How does a binder grip a surface that is part exposed strand, part greasy patch and part polar helix? The strand offers backbone hydrogen bonds, the patch needs covering, and the helix carries a glutamine and a glutamate that need partners once water is displaced. This is the problem posed by a PqqD family protein from an unclassified Sphingomonas.

The target sequence, possibly one domain of the protein: MNDMTLDDGSMIARNEALVAAQVGDQAMLMDLDSGAMFQLNRTGARIWELVETPCTLADLIAALERGFPGGGDTLRDDVVAFVAQMRETGLLEISA

The starting binder, a 125-residue nanobody: QVQLVESGGGSVQAGGSLRLSCAASGSTSSIYVMGWFRQAPGKEREGVAALFRASGIKYYANSVKGRFTVSLDNAKNTVYLQMNSLKPEDTALYYCAARTYVGRGAILPELYGYWGQGTQVTVSA

Folding the sequences together gives this model.
Amino acid sequence: MNDMTLDDGSMIARNEALVAAQVGDQAMLMDLDSGAMFQLNRTGARIWELVETPCTLADLIAALERGFPGGGDTLRDDVVAFVAQMRETGLLEISA
Amino acid sequence: QVQLVESGGGSVQAGGSLRLSCAASGSTSSIYVMGWFRQAPGKEREGVAALFRASGIKYYANSVKGRFTVSLDNAKNTVYLQMNSLKPEDTALYYCAARTYVGRGAILPELYGYWGQGTQVTVSA
Repeated sequence: MNDMTLDDGSMIARNEALVAAQVGDQAMLMDLDSGAMFQLNRTGARIWELVETPCTLADLIAALERGFPGGGDTLRDDVVAFVAQMRETGLLEISA
Repeated sequence: QVQLVESGGGSVQAGGSLRLSCAASGSTSSIYVMGWFRQAPGKEREGVAALFRASGIKYYANSVKGRFTVSLDNAKNTVYLQMNSLKPEDTALYYCAARTYVGRGAILPELYGYWGQGTQVTVSA
């Protein structure tokens, strides 16, 4: 079974069923339906902040590159993996 | 081709703490998610916590949030479950599990292909 393929034009948005609080450079999210909690590290918290309004994967990568200018060739792959896991856990919605 | 070995279980009074460890060996680079599950006698196995390796996202079931913490030592391929403020209802056989493929659901046991033998945690009133 193929996962949904992420490309530069993929639109990334928050799942509106979650409420969030920033704690230092991390984020704590609660699923209002289940009461389950997710804890995001610094990178995940930054991604969550950047998608306060929906944006494309290309825009997200560009914003993260400004924060990590030495990321080079691996930054895109890392961000794609990050976003995919955030989608898998239900934190983000992704559409073409 | 992944083997998981749990340790750290035992008996403790309510309010106490325990730290479980799960050392992974074999094809550990293929591990996508490390999860902790528990099963009390006569009950179904339930997800407790999970850690997604690439992102570091941590998931906690409602019943343990604020009390349990999952963490990973990548150098040792070992995941930990720190259990604080333990309650008698936390008494269960605790399992470490690993998942090597993508799928939806942080705590669905059917998505985990590798399991440890379990370590008993007993919390007395």

Residues are numbered sequentially along each chain, not by an antibody scheme. All structures and effects on binding here come from computation, with no experiment behind them.

At the start, the binder's CDR2 and adjoining framework lie along target residues G35 to L40, while all three CDRs reach the target helix bearing Q85 and E88. Each round edits the parent, the best binder so far.

## Position 52

What does F52P do in CDR2? Predicted binding is greatly reduced. The parent's phenylalanine rests against Q85, E88 and T89 on the target helix, whereas the proline variant cannot be placed reliably. Proline removes the broad ring and constrains the backbone, and either change could be responsible.

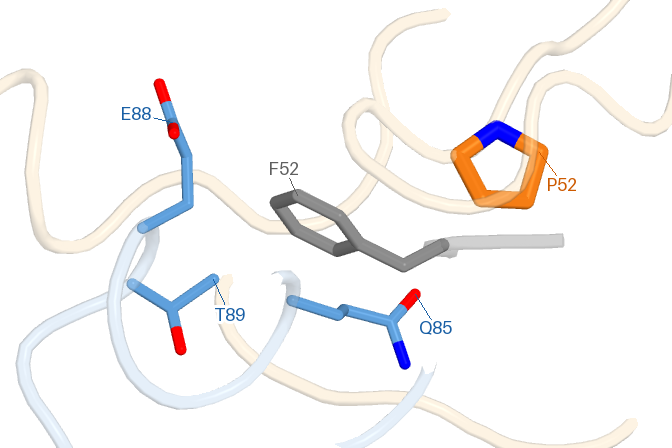
F52P beside target Q85, E88 and T89, with the old side chain gray, the new one orange and target residues blue. These views use one predicted model apiece and draw its polar contacts as dashes; a bond that most other predictions lack is treated as absent in the text.

## Positions 32 and 58

How does Y32H fare alongside K58N? The pair ranks far lower, with no dependable binding arrangement. In CDR1, Y32 lies against target Q85 and hydrogen-bonds to E88, a reach the shorter histidine may lack. In CDR2, K58 pairs with target Q39 through the backbone, which asparagine could do in principle. Neither edit can be blamed separately.

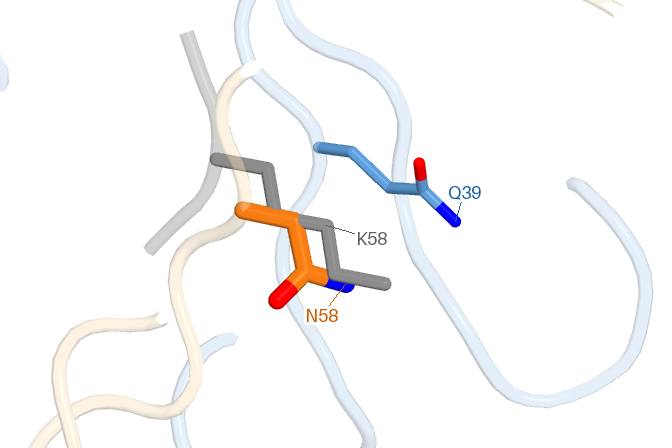
K58N with target Q39.

## Positions 99 and 103

Suppose CDR3 takes R99E and G103S? Computed binding goes down sharply, and the complex becomes uncertain. R99 forms a salt bridge with target E88, and the backbone of G103 hydrogen-bonds to the same residue. A glutamate would turn attraction into repulsion, while serine might disturb the turn at the glycine.

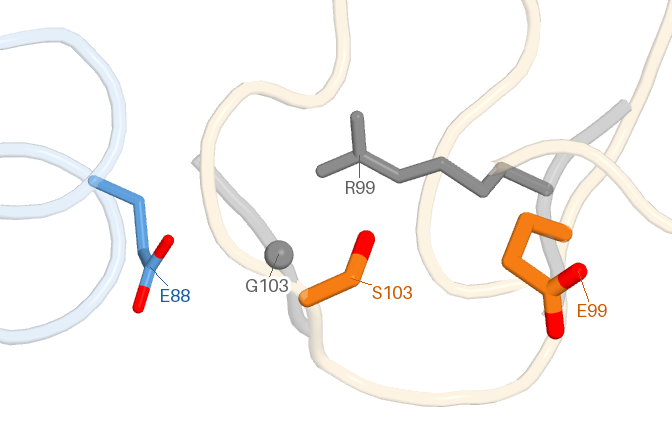
R99E and G103S with target E88.

## Positions 55 and 59

What about S55P with Y59L, both in CDR2? The design ranks much worse and has no trustworthy placement. S55 nestles against target F82 and Q85, with backbone hydrogen bonds to N41 and Q85 and a side-chain bond to Q85. Proline has neither a hydroxyl nor a backbone NH to offer. Leucine, meanwhile, replaces the flat ring covering target A36 and F38, so both edits are plausible causes.

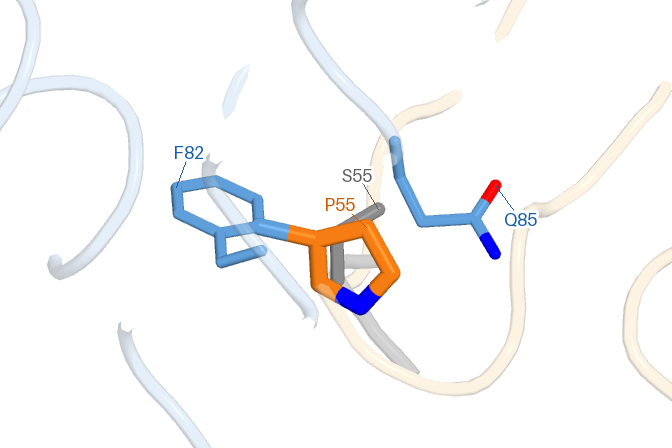
S55P with target F82 and Q85.

## Positions 52 and 105

Where do F52E and G105S take us? Predicted binding is heavily reduced, and no clear complex emerges. Glutamate puts a negative charge where the ring lay near target E88, a likely mismatch. G105 in CDR3 only grazes E88 in this parent, though serine could still reshape the loop.

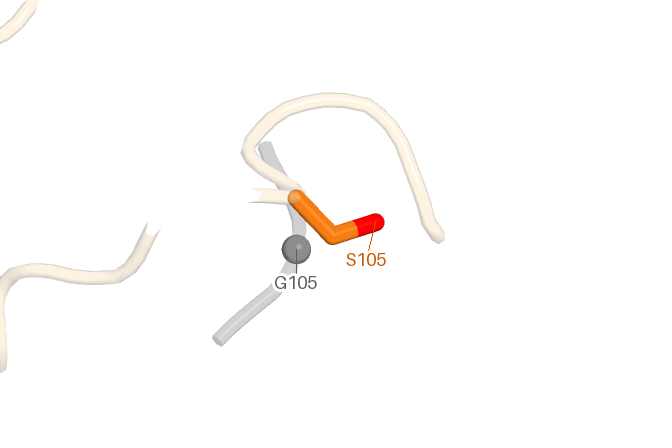
G105S, with the variant overlaid on the parent's pose and no target residue near enough to draw.

## Positions 58 and 111

And K58L together with L111D? This design ranks far higher and becomes the parent. Like the lysine, L58 pairs backbone to backbone with target Q39 and leans against it. Position 111 in CDR3 makes no lasting target contact as either residue, while the binder's A54 gains a backbone hydrogen bond to target Q85.

Why so large a change? The contacts say little. Leucine may suit the strand pairing, or aspartate may influence the loop, but neither edit is tested alone.

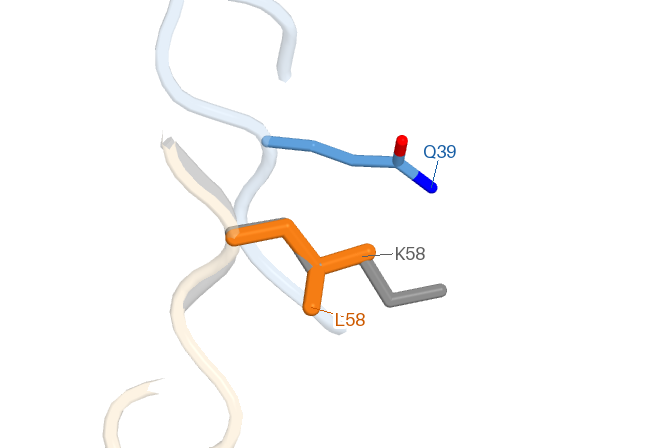
K58L with target Q39.

## Positions 55 and 57

What happens with S55G and I57A? Computed binding goes down steeply, leaving the binder's position unresolved. Glycine gives up the serine hydroxyl that bonds to target Q85. Alanine is probably too short to cover target L40 and M86, the hydrophobic patch between strand and helix where I57 sits. Either loss could matter.

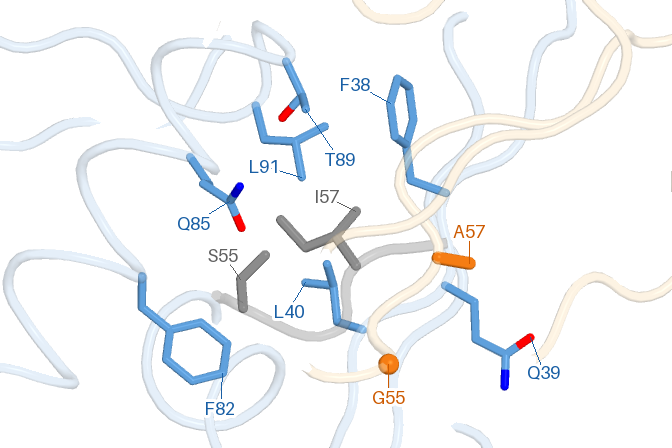
S55G and I57A overlaid on the parent's pose, among target residues including L40, F82 and Q85.

## Position 59

How does Y59H, one ring for another, compare? It ranks far worse. Tyrosine covers target A36 and F38, but histidine keeps only F38, and the bond from binder A54 to target Q85 disappears. Since this edit comes alone, we can infer that the nonpolar patch prefers tyrosine's broad ring to a smaller, more polar one.

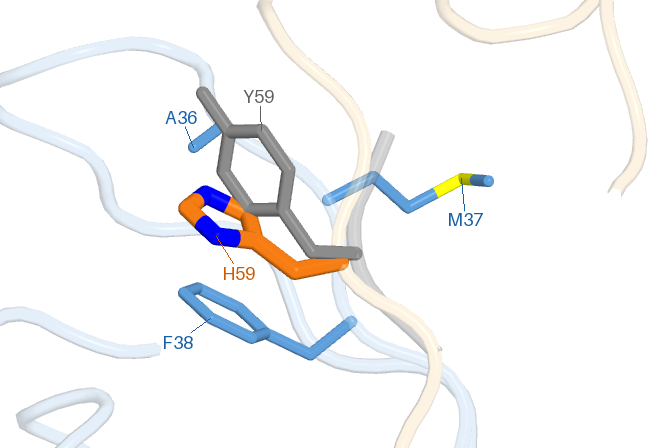
Y59H with target A36, M37 and F38.

## Position 101

What follows from Y101V in CDR3? Predicted binding is improved, and this becomes the parent, carrying K58L and L111D along. Neither tyrosine nor valine holds steady contact with the target. Elsewhere, binder Y32 regains its hydrogen bond to target E88, while binder A54 loses its bond to Q85. The effect seems indirect, perhaps a shift in how the loops settle.

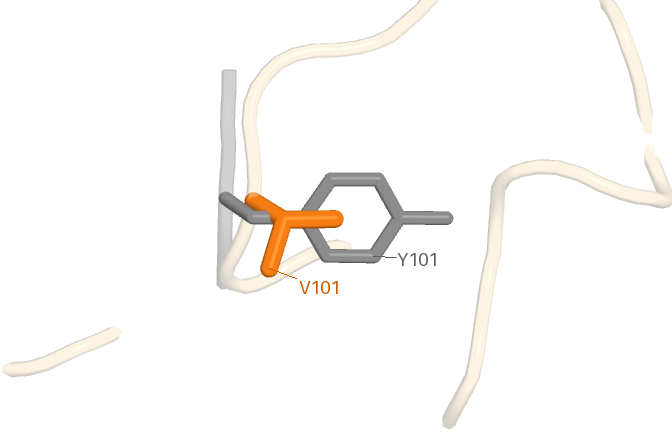
Y101V, with no target residue near enough to draw.

## Position 104

What does R104S do nearby in CDR3? The design ranks much lower. Arginine and serine alike only brush target E88, but the neighbouring binder G105 loses the backbone-to-backbone hydrogen bond it makes with E88 in this parent. Arginine may help hold the loop in shape, or its charge may favor the approach to the glutamate.

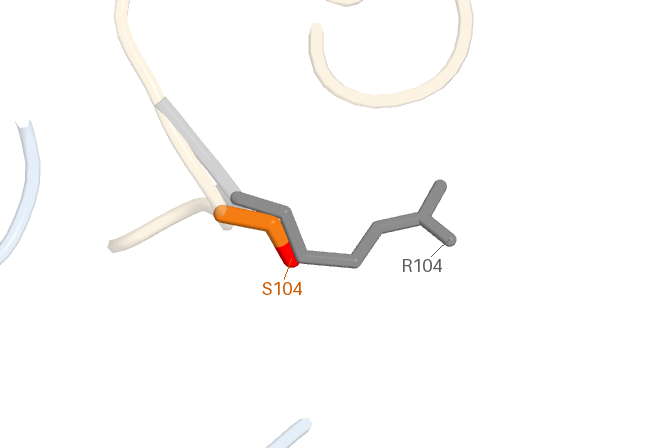
R104S, with no target residue near enough to draw.

## Positions 34 and 104

And if R104S comes with M34L in CDR1? Computed binding again goes far down. Binder position 34 has no stable target contact before or after, and S104 still only skims E88. The G105 bond is lost once more, as are binder Y60's packing on target M37 and binder K65's bond to the backbone of target G35. Leucine offers no rescue, and may loosen the framework's hold on the strand.

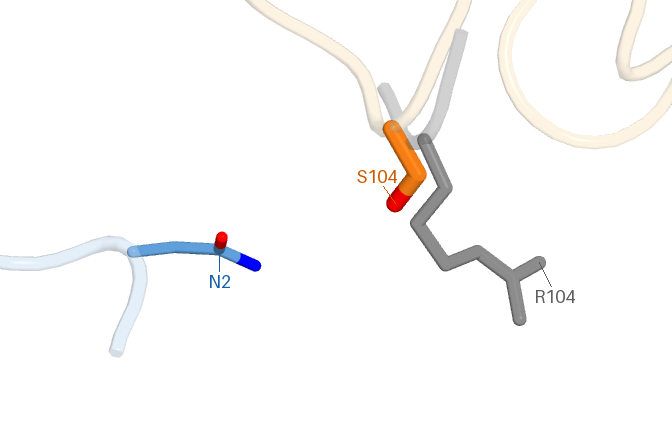
R104S with target N2.

## Position 102

What does the extra carbon of V102I do in CDR3? The design ranks lower. Valine lightly touches target M4 and E88, whereas isoleucine settles against M4. Added contact is therefore no guarantee of a gain. The larger side chain might nudge the loop, but the contacts do not establish a cause.

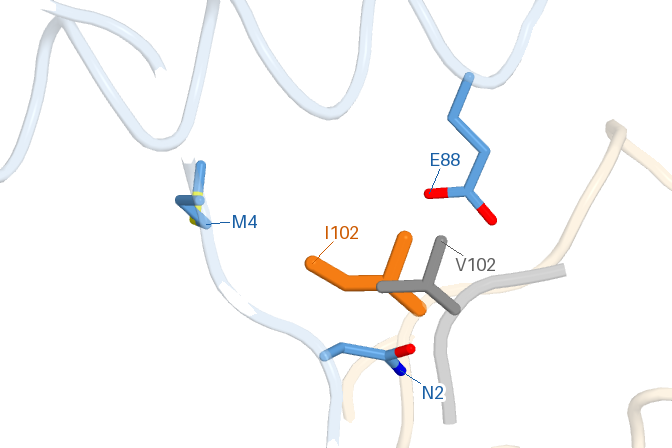
V102I with target N2, M4 and E88.

## Positions 102 and 104

How do V102I and R104S behave together? Predicted binding is strongly reduced, with no credible docked arrangement. Both parent residues sit at the fringe of target E88, with V102 also near M4. Each edit ranks lower alone, and combining them brings no sign of compensation.

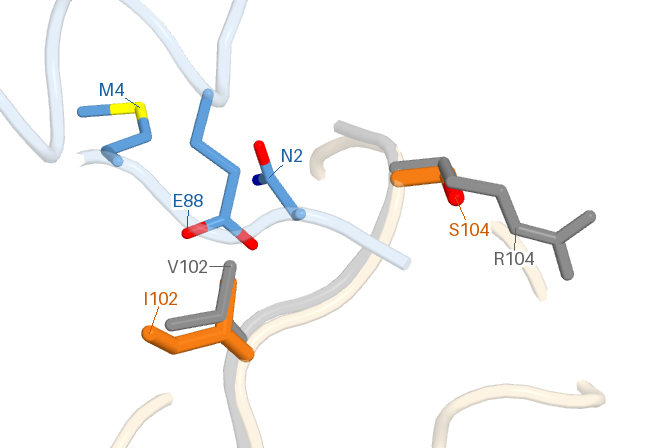
V102I and R104S with target N2, M4 and E88.

## Positions 99 and 102

What if CDR3 takes histidines, through R99H and V102H? The result ranks far worse. Neither histidine keeps a steady hold on the target, so the salt bridge to E88 is gone, and binder I57 also slips off target Q85. Histidine is shorter than arginine and mostly uncharged at neutral pH, which makes the lost bridge a likely contributor.

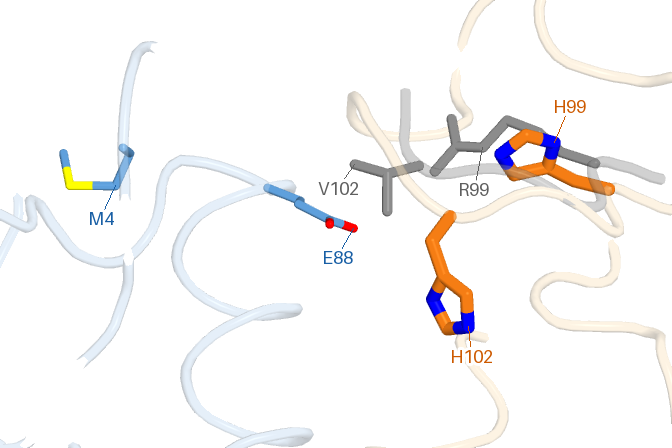
R99H and V102H with target M4 and E88.

## Positions 59 and 105

Where does Y59T with G105F land? It ranks far below the parent and cannot be positioned with confidence. Threonine offers little of the ring's coverage of target A36 and F38. Phenylalanine adds bulk just where the backbone of G105 meets that of target E88. Both strand and helix contacts may suffer.

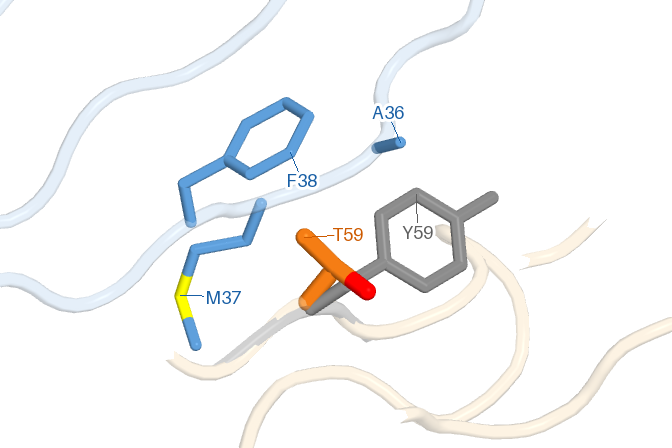
Y59T overlaid on the parent's pose, with target A36, M37 and F38.

## Position 99

What does R99Y do by itself? Computed binding goes down a long way, and no reliable complex is found. Tyrosine can donate a hydrogen bond, but it cannot replace arginine's charge opposite target E88. With the glutamate and histidine variants, this suggests that a long, positive side chain is needed here.

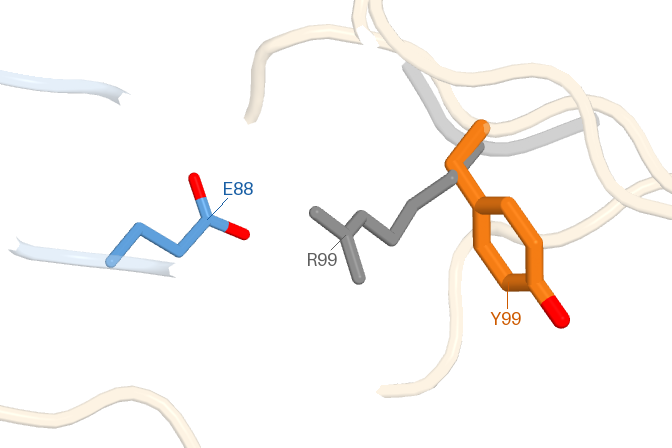
R99Y with target E88.

## Positions 103 and 105

How does CDR3 respond to G103H and G105N? Predicted binding is much reduced, and the placement is uncertain. Both glycines hydrogen-bond to target E88 through their backbones. Glycine allows close approaches and bends that other residues resist, so side chains may obstruct this turn, though we cannot say which edit matters more.

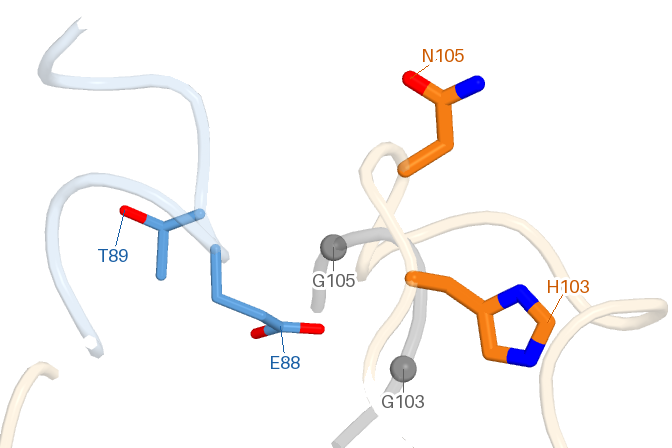
G103H and G105N with target E88 and T89.

## Positions 59 and 103

What comes of Y59V with G103S? The pair ranks far lower, without a convincing bound arrangement. Valine is hydrophobic but probably too small to span target A36 and F38 as tyrosine does. Serine may strain the turn through which G103 reaches target E88. Their effects cannot be separated.

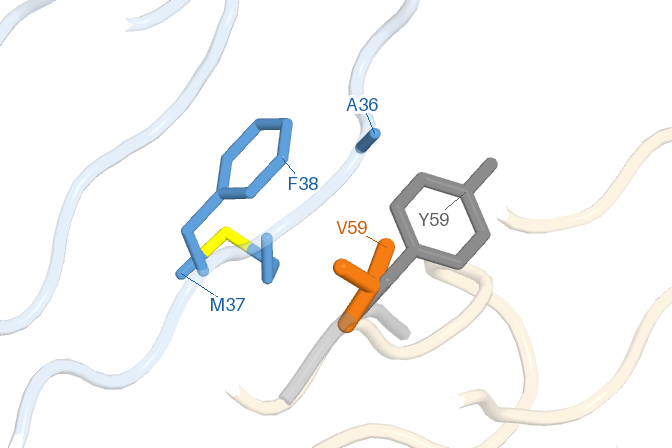
Y59V with target A36, M37 and F38.

## What the target asks of a binder

The best design carries K58L, L111D and Y101V. It ranks far above the start, and its predicted interface is moderately confident.

Its sequence: QVQLVESGGGSVQAGGSLRLSCAASGSTSSIYVMGWFRQAPGKEREGVAALFRASGILYYANSVKGRFTVSLDNAKNTVYLQMNSLKPEDTALYYCAARTVVGRGAILPEDYGYWGQGTQVTVSA

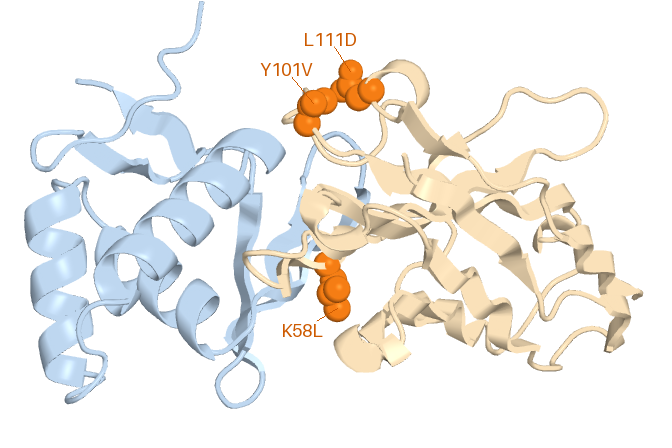
The whole final complex, with the target pale blue, the binder pale orange and side chains that differ from the start as orange spheres.

Along the target strand, the predictions favor backbone pairing from binder L58 and Y60 to target Q39 and M37, supported by binder N62 and K65 at target G35. They favor tyrosine's broad ring at binder position 59 over target A36 and F38, and a sizeable hydrophobic residue such as I57 over target L40 and M86.

At the helix, they favor the binder's aromatic F52 and Y32 against target Q85, with the small, polar S55 bonding to it. Target E88 is best served by the positive R99, the Y32 hydroxyl and the backbones of G103 and G105. The evidence for Y32, S55, I57 and the glycines comes only from paired edits.

At the binder's fringe, the predictions favor keeping V102, R104, V101 and D111, the last tested only with L58. They argue against prolines in the CDR2 contacts, smaller residues at 59, loss of positive charge near target E88 and added bulk in the CDR3 turn.